The starting design is a 120-residue nanobody (VHH) modeled against a DsrE/DsrF-like family protein from Succinivibrionaceae. The structures are computed, and every effect on binding is a prediction drawn from them.

Target sequence: MILIVISSSPVIDNLYEQGIETALNLADAEIDVSVLIEGEFLNCVEANPQCTGAKKLGQCKLYEVSVYSQSKVDLPFVKAIDTANLQQQASKIVVF

Starting nanobody: QVQLVESGGGLVQAGGSLRLSCAASGSTSNIFLMGWYRQAPGKQREVVATSLRIGRTKYADSVKGRFTISRDNDKNTVDLQMNNLKPEDTADYYCRAEVRLTDYSFADYWGQGTQVTVSS

The two are predicted to dock like this:
Amino acid sequence: MILIVISSSPVIDNLYEQGIETALNLADAEIDVSVLIEGEFLNCVEANPQCTGAKKLGQCKLYEVSVYSQSKVDLPFVKAIDTANLQQQASKIVVF
Amino acid sequence: QVQLVESGGGLVQAGGSLRLSCAASGSTSNIFLMGWYRQAPGKQREVVATSLRIGRTKYADSVKGRFTISRDNDKNTVDLQMNNLKPEDTADYYCRAEVRLTDYSFADYWGQGTQVTVSS
């Protein structure tokens, strides 16, 4: 499984978009991929679940790409989990 | 709103075949996933096969090579062809459709279920 980590602030740059698009392209190529949100990206989603970053993140649902976080957010498709276990299962981790 | 009507369940001998069908009606244009799930007594509901609008299909490992999911976009139907059935395939089979409501929200619709019994 490839793990795409989205950690950059969605209000400062567009790295989060590149990370999400990478995950969608991998899924479209039938590669096992999951997304983990953390850092400034998670902070922004926690503060406003309707932010532009959360809008882009919703596209993962359309591709059956699982989205994880370390804490509960007000987006039903985001699963709160123990992220250390997820990172141990990854064959490759790419951070955005 | 989406309504799902299932058909095709029944009793079949091991090694036999069965074809399940699910017809979707209502506001079907925003359906991005249709699929089949099953639940055996005392077990959690599990995915059997899914078909995404983008064309991708997925199967549970236990049914790969035996089951085939197909969609007919003109009829808004999704079928599950089940071949080489085994007693462990015995379950209630449910059709699911998932729709995008907004950029941030999604909804699931489920059929009533159809019973499949595979005798040994």
């Amino acid at each position: 499984m490839i793990l795409i980590v989205i950690s950059s602030s969605p209000v400062i740059d567009n790295l989060y978009e590149q990370g999400i698009e990478t995950a969608l392209n991998l899924a479209d190529a039938e590669i096992d991929v999951s997304v983990l949100i953390e850092g400034e990206f998670l902070n922004c989603v926690e503060a406003n679940p309707q932010c532009t970053g959360a809008k882009k993140l919703g596209q993962c649902k359309l591709y059956e790409v699982s989205v994880y976080s370390q804490s509960k957010v007000d987006l039903p498709f985001v699963k709160a989990i123990d992220t250390a276990n997820l990172q141990q299962q990854a064959s490759k981790i790419v951070v955005f | 709103q989406v309504q799902l009507v299932e058909s095709g369940g029944g009793l079949v001998q091991a090694g036999g075949s069965l074809r399940l069908s699910c017809a979707a009606s209502g506001s079907t244009s925003n359906i991005f996933l249709m699929g089949w799930y099953r639940q055996a007594p005392g077990k959690q509901r599990e995915v059997v096969a899914t078909s995404l609008r983008i064309g991708r299909t997925k199967y549970a490992d236990s049914v790969k090579g035996r089951f085939t999911i197909s969609r007919d976009n003109d009829k808004n139907t999704v079928d599950l062809q089940m071949n080489n059935l085994k007693p462990e395939d015995t379950a209630d089979y449910y059709c699911r459709a998932e729709v995008r409501l907004t950029d941030y929200s999604f909804a699931d619709y489920w059929g009533q279920g159809t019973q499949v019994t595979v005798s040994s």

Numbering is sequential along each chain. In CDR1, F32 rests on target K61 and L62, and L33 on target E64. In CDR2, T50, L52 and I54 meet target Y63 and E64, while R56 reaches A27 and E30. CDR3 follows the target helix bearing A54 through L62 and touches the loop residues Q50, L75 and F77. Each trial is compared with the reference, the best design so far.

## Trial 1

Changing D to E at position 103 leaves predicted affinity about the same. The longer acid keeps the packing and salt bridge with target K55, although binder F106 loses contact with target G58. The starting design remains the reference.

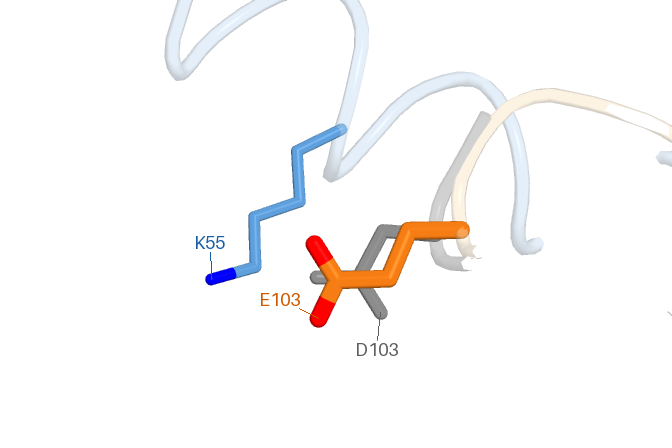
D to E at 103 beside target K55, with the old side chain gray, the new one orange and target residues blue. Only one of the repeated predictions is pictured each time, with dashes for its possible hydrogen bonds; the description keeps to bonds found in a majority of the models.

## Trial 2

R to H at position 56 is computed to be neutral and is not kept. Arginine hydrogen-bonds to the backbone of target A27; histidine bonds to that of D28 instead and packs on that residue. Both touch target E30, so one polar arrangement appears to substitute for another.

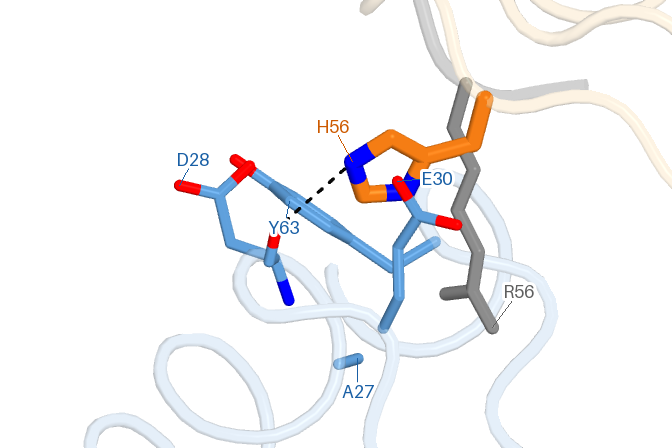
R to H at 56, with target A27, D28, E30 and Y63.

## Trial 3

F to K at position 32 brings a large predicted loss and is discarded. Phenylalanine packs on target K61 and L62, whereas the variant cannot be placed reliably. Removing the ring and putting a positive charge near K61 could both contribute.

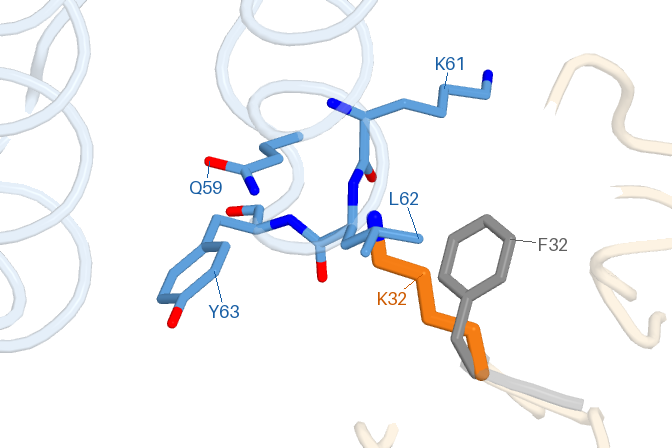
F to K at 32, overlaid on the earlier pose, near target K61 and L62.

## Trial 4

With Y to V at position 104, predicted affinity increases greatly, and the variant becomes the reference. Valine gives up tyrosine's packing and backbone hydrogen bond with target Q50 but still meets A54, K55 and L75. A compact nonpolar side chain may fit this patch more easily than a large ring.

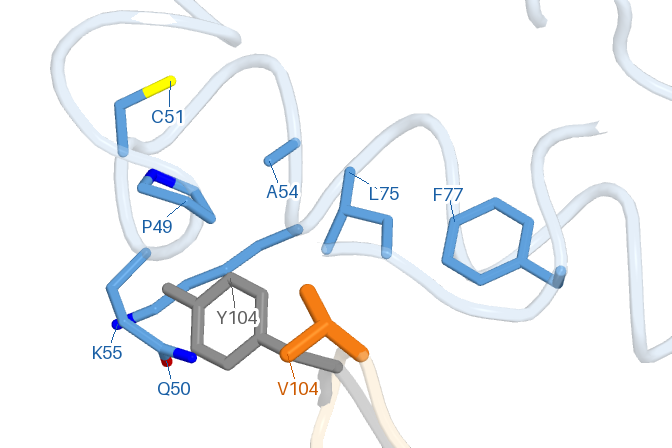
Y to V at 104, with target Q50, A54, K55 and L75.

## Trial 5

L to R at position 52 is computed to be unfavorable and is dropped. Arginine retains the packing on target Y63 and E64 and adds a hydrogen bond to the Y63 backbone. However, binder R56 loses its bonds to the backbones of target A27 and Y63, suggesting that the two arginines compete.

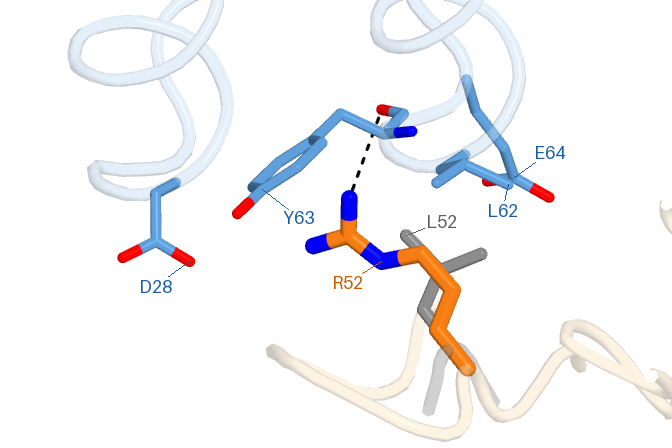
L to R at 52, with target D28, Y63 and E64.

## Trial 6

After R to Y at position 100, the nanobody is predicted to bind far worse, so the reference stands. Arginine lies against target L62, but the tyrosine variant has no dependable pose. A rigid ring may be hard to accommodate where a flexible chain fits.

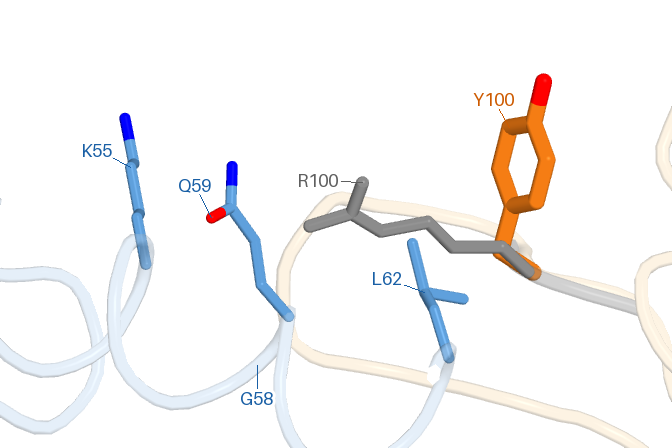
R to Y at 100, with target K55, G58, Q59 and L62.

## Trial 7

I to R at position 54, together with V to T at position 104, scores far below the reference. Neither is kept. Isoleucine packs on target Y63 and valine on A54, K55 and L75; the variant's placement is uncertain. Both changes add polarity at nonpolar contacts, and their effects cannot be separated.

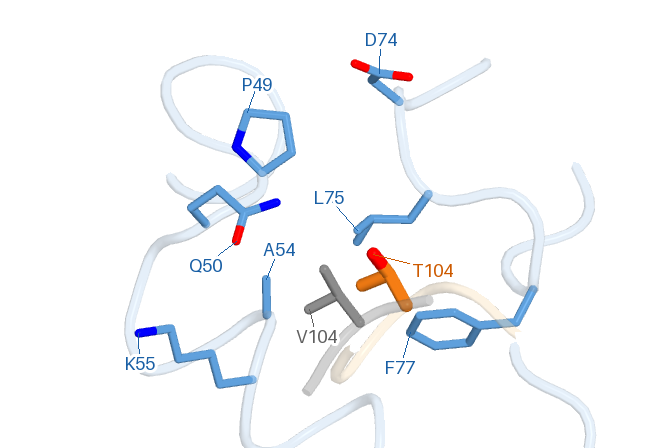
V to T at 104, overlaid on the earlier pose, near target A54, K55 and L75.

## Trial 8

Pairing F to Y at position 32 with V to Y at position 104 gives a large predicted loss, and both are discarded. No reliable pose emerges. Restoring Y104 undoes the gain of trial 4, but the starting design does dock with that residue. The only difference from it is Y32, whose hydroxyl may be poorly tolerated by target K61 and L62.

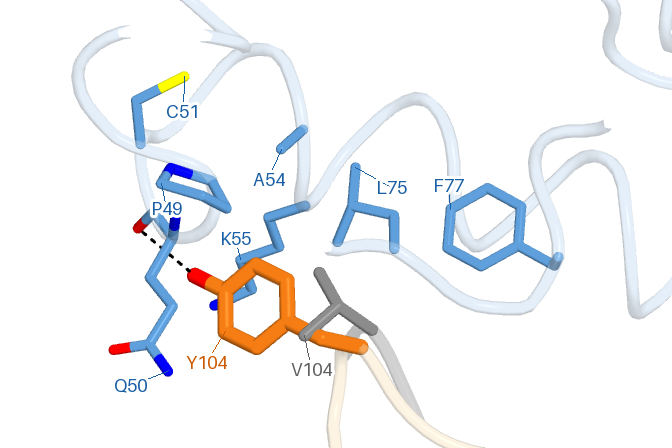
V to Y at 104, with target Q50, A54, K55 and L75.

## Trial 9

Predicted affinity decreases sharply with L to S at position 52 and E to G at position 98, and the reference is retained. The nanobody adopts a different pose. Serine hydrogen-bonds to target E30 in place of leucine's packing on Y63 and E64, while glycine forfeits the salt bridge to target K61. Either loss could unsettle the interface.

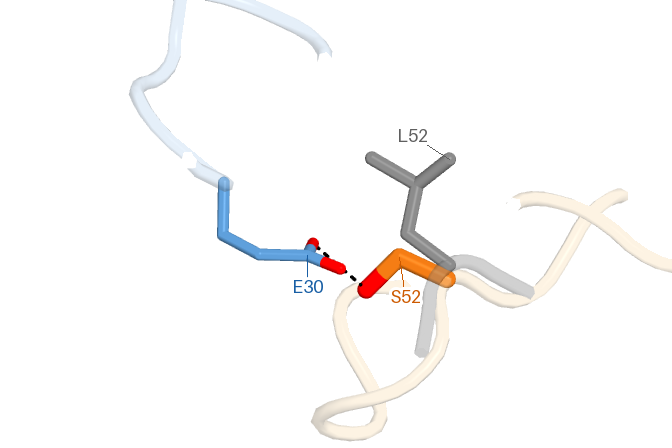
L to S at 52 near target E30, with the old binder overlaid on the new pose.

## Trial 10

R to Q at position 100 yields a predicted gain and is carried forward. Both side chains pack on target L62, so the contacts do not explain the difference. Glutamine may help by staying flexible while removing positive charge near a helix that carries K55 and K61.

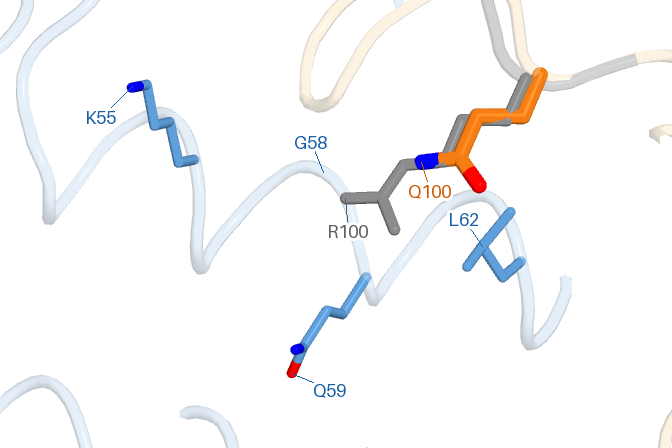
R to Q at 100, with target K55, G58, Q59 and L62.

## Trial 11

The combination of T to K at position 50 and I to Q at position 54 is predicted to bind better and becomes the reference. Lysine replaces a hydrogen bond to target E64 with a salt bridge. Glutamine only grazes target D28, L62 and Y63, where isoleucine packs on Y63. Binder R96 is no longer close to the like charge of target K61, though binder E98 now nears target E64. This trial alone cannot apportion the gain.

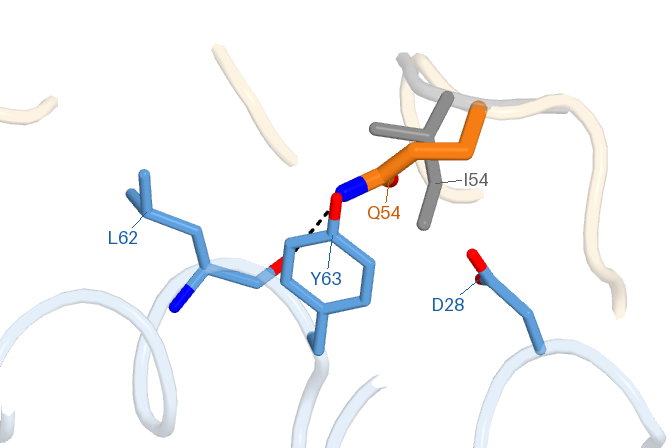
I to Q at 54, with target D28, L62 and Y63.

## Trial 12

F to M at position 32 is computed to be strongly unfavorable and is set aside. Methionine keeps the contact with target L62 but not K61, and binder R96 again approaches K61. With the lysine and tyrosine results, this suggests a need for a flat, wholly nonpolar ring.

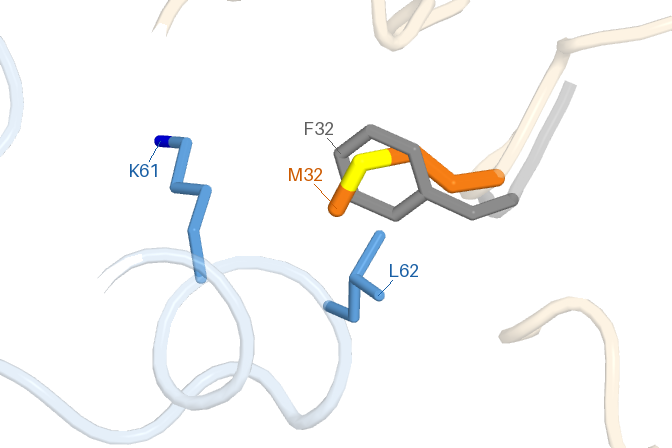
F to M at 32, with target K61 and L62.

## Trial 13

A variant with L to F at position 33 and L to V at position 52 scores below the reference and is not kept. F33 still packs on target E64, but V52 leaves Y63 and only brushes E64. Binder R53 gains a salt bridge to target D28 and packing on Y63, while binder R56 loses packing on A27 and its bond to the Y63 backbone. Either change could drive this rearrangement.

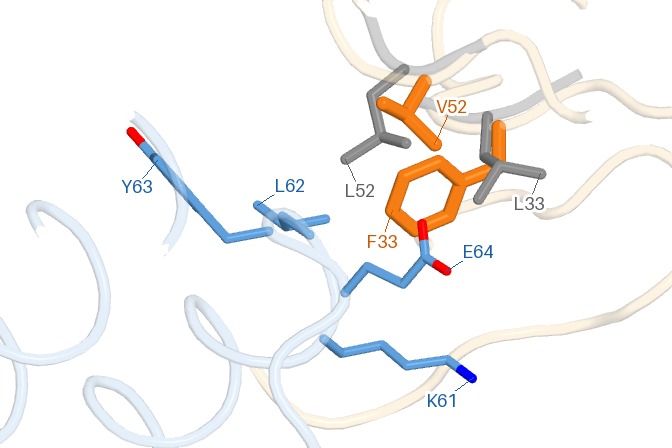
L to F at 33 and L to V at 52, with target Y63 and E64.

## Trial 14

L to S at position 52 with D to E at position 103 makes no clear difference to predicted affinity, and the reference stays. Serine has no lasting target contact, and binder R56 loses the same contacts as in trial 13. E103 forms a salt bridge to target K55, which D103 only packs against in this reference, and may compensate. Tolerance of serine here points toward the loss of E98 in trial 9, although the backgrounds differ.

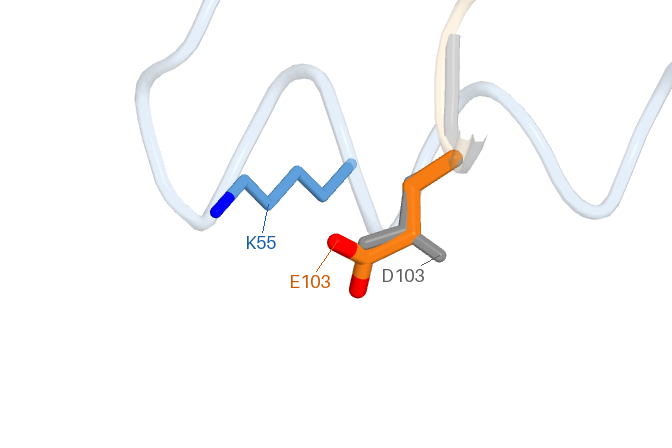
D to E at 103, beside target K55.

## Trial 15

Changing L to Y at position 33 produces a predicted loss and is not adopted. Tyrosine makes only marginal contact with target E64, and binder L52 loses its packing on Y63. Binder R53 and R56 rearrange as in trial 13, suggesting that an aromatic residue at 33 displaces CDR2.

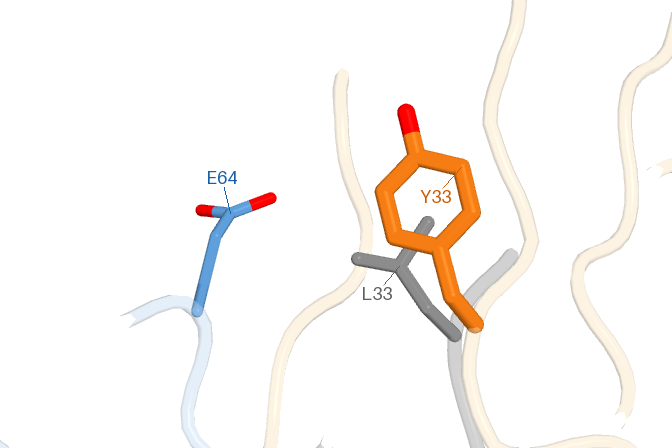
L to Y at 33, beside target E64.

## Trial 16

Q to I at position 54 leaves predicted binding essentially unchanged, so glutamine stays. Isoleucine restores packing on target Y63, and binder K50 gains packing on E64. Because reversing this half of trial 11 costs little, K50 is the likely source of that gain.

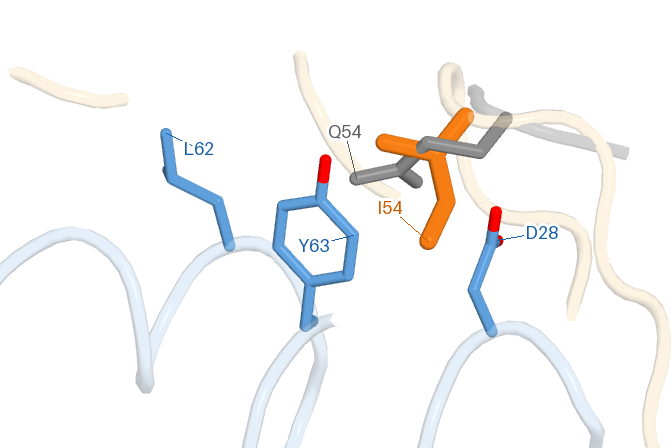
Q to I at 54, with target D28, L62 and Y63.

## What the predictions favor

The best design is that of trial 11, carrying K50, Q54, Q100 and V104. It has a confidently modeled interface and is predicted to bind far better than the start.

Final nanobody: QVQLVESGGGLVQAGGSLRLSCAASGSTSNIFLMGWYRQAPGKQREVVAKSLRQGRTKYADSVKGRFTISRDNDKNTVDLQMNNLKPEDTADYYCRAEVQLTDVSFADYWGQGTQVTVSS

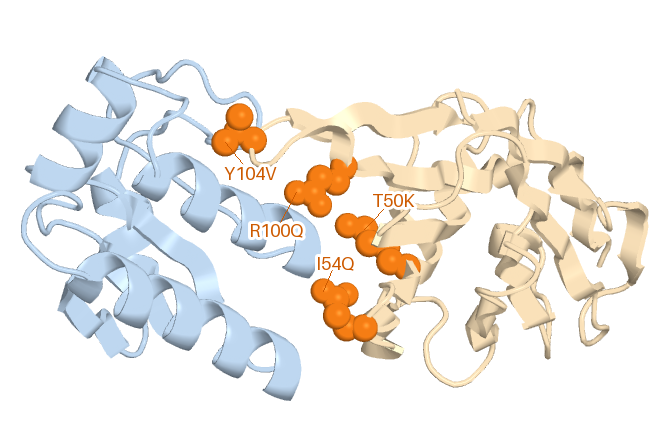
The final complex, with the target pale blue, the binder pale orange and side chains that differ from the start as orange spheres.

Along the target's helix, the predictions favor phenylalanine at binder position 32 against K61 and L62, a neutral, flexible glutamine at 100 on L62, and a compact valine at 104 against A54, K55 and L75. Binder F106, never varied, covers target G58, K61, L62 and F77.

Complementary charges are also favored: lysine at 50 for target E64 and, less certainly, glutamate at 98 for target K61. There is more latitude at 54 (isoleucine or glutamine), 56 (arginine or histidine) and 103 (either acid). Leucine remains a sound choice at 33 and 52.

The predictions disfavor replacing F32, placing tyrosine at 33, 100 or 104, and introducing arginine at 52. An added hydrogen bond or salt bridge does not ensure a predicted gain, particularly when neighboring residues lose their own contacts.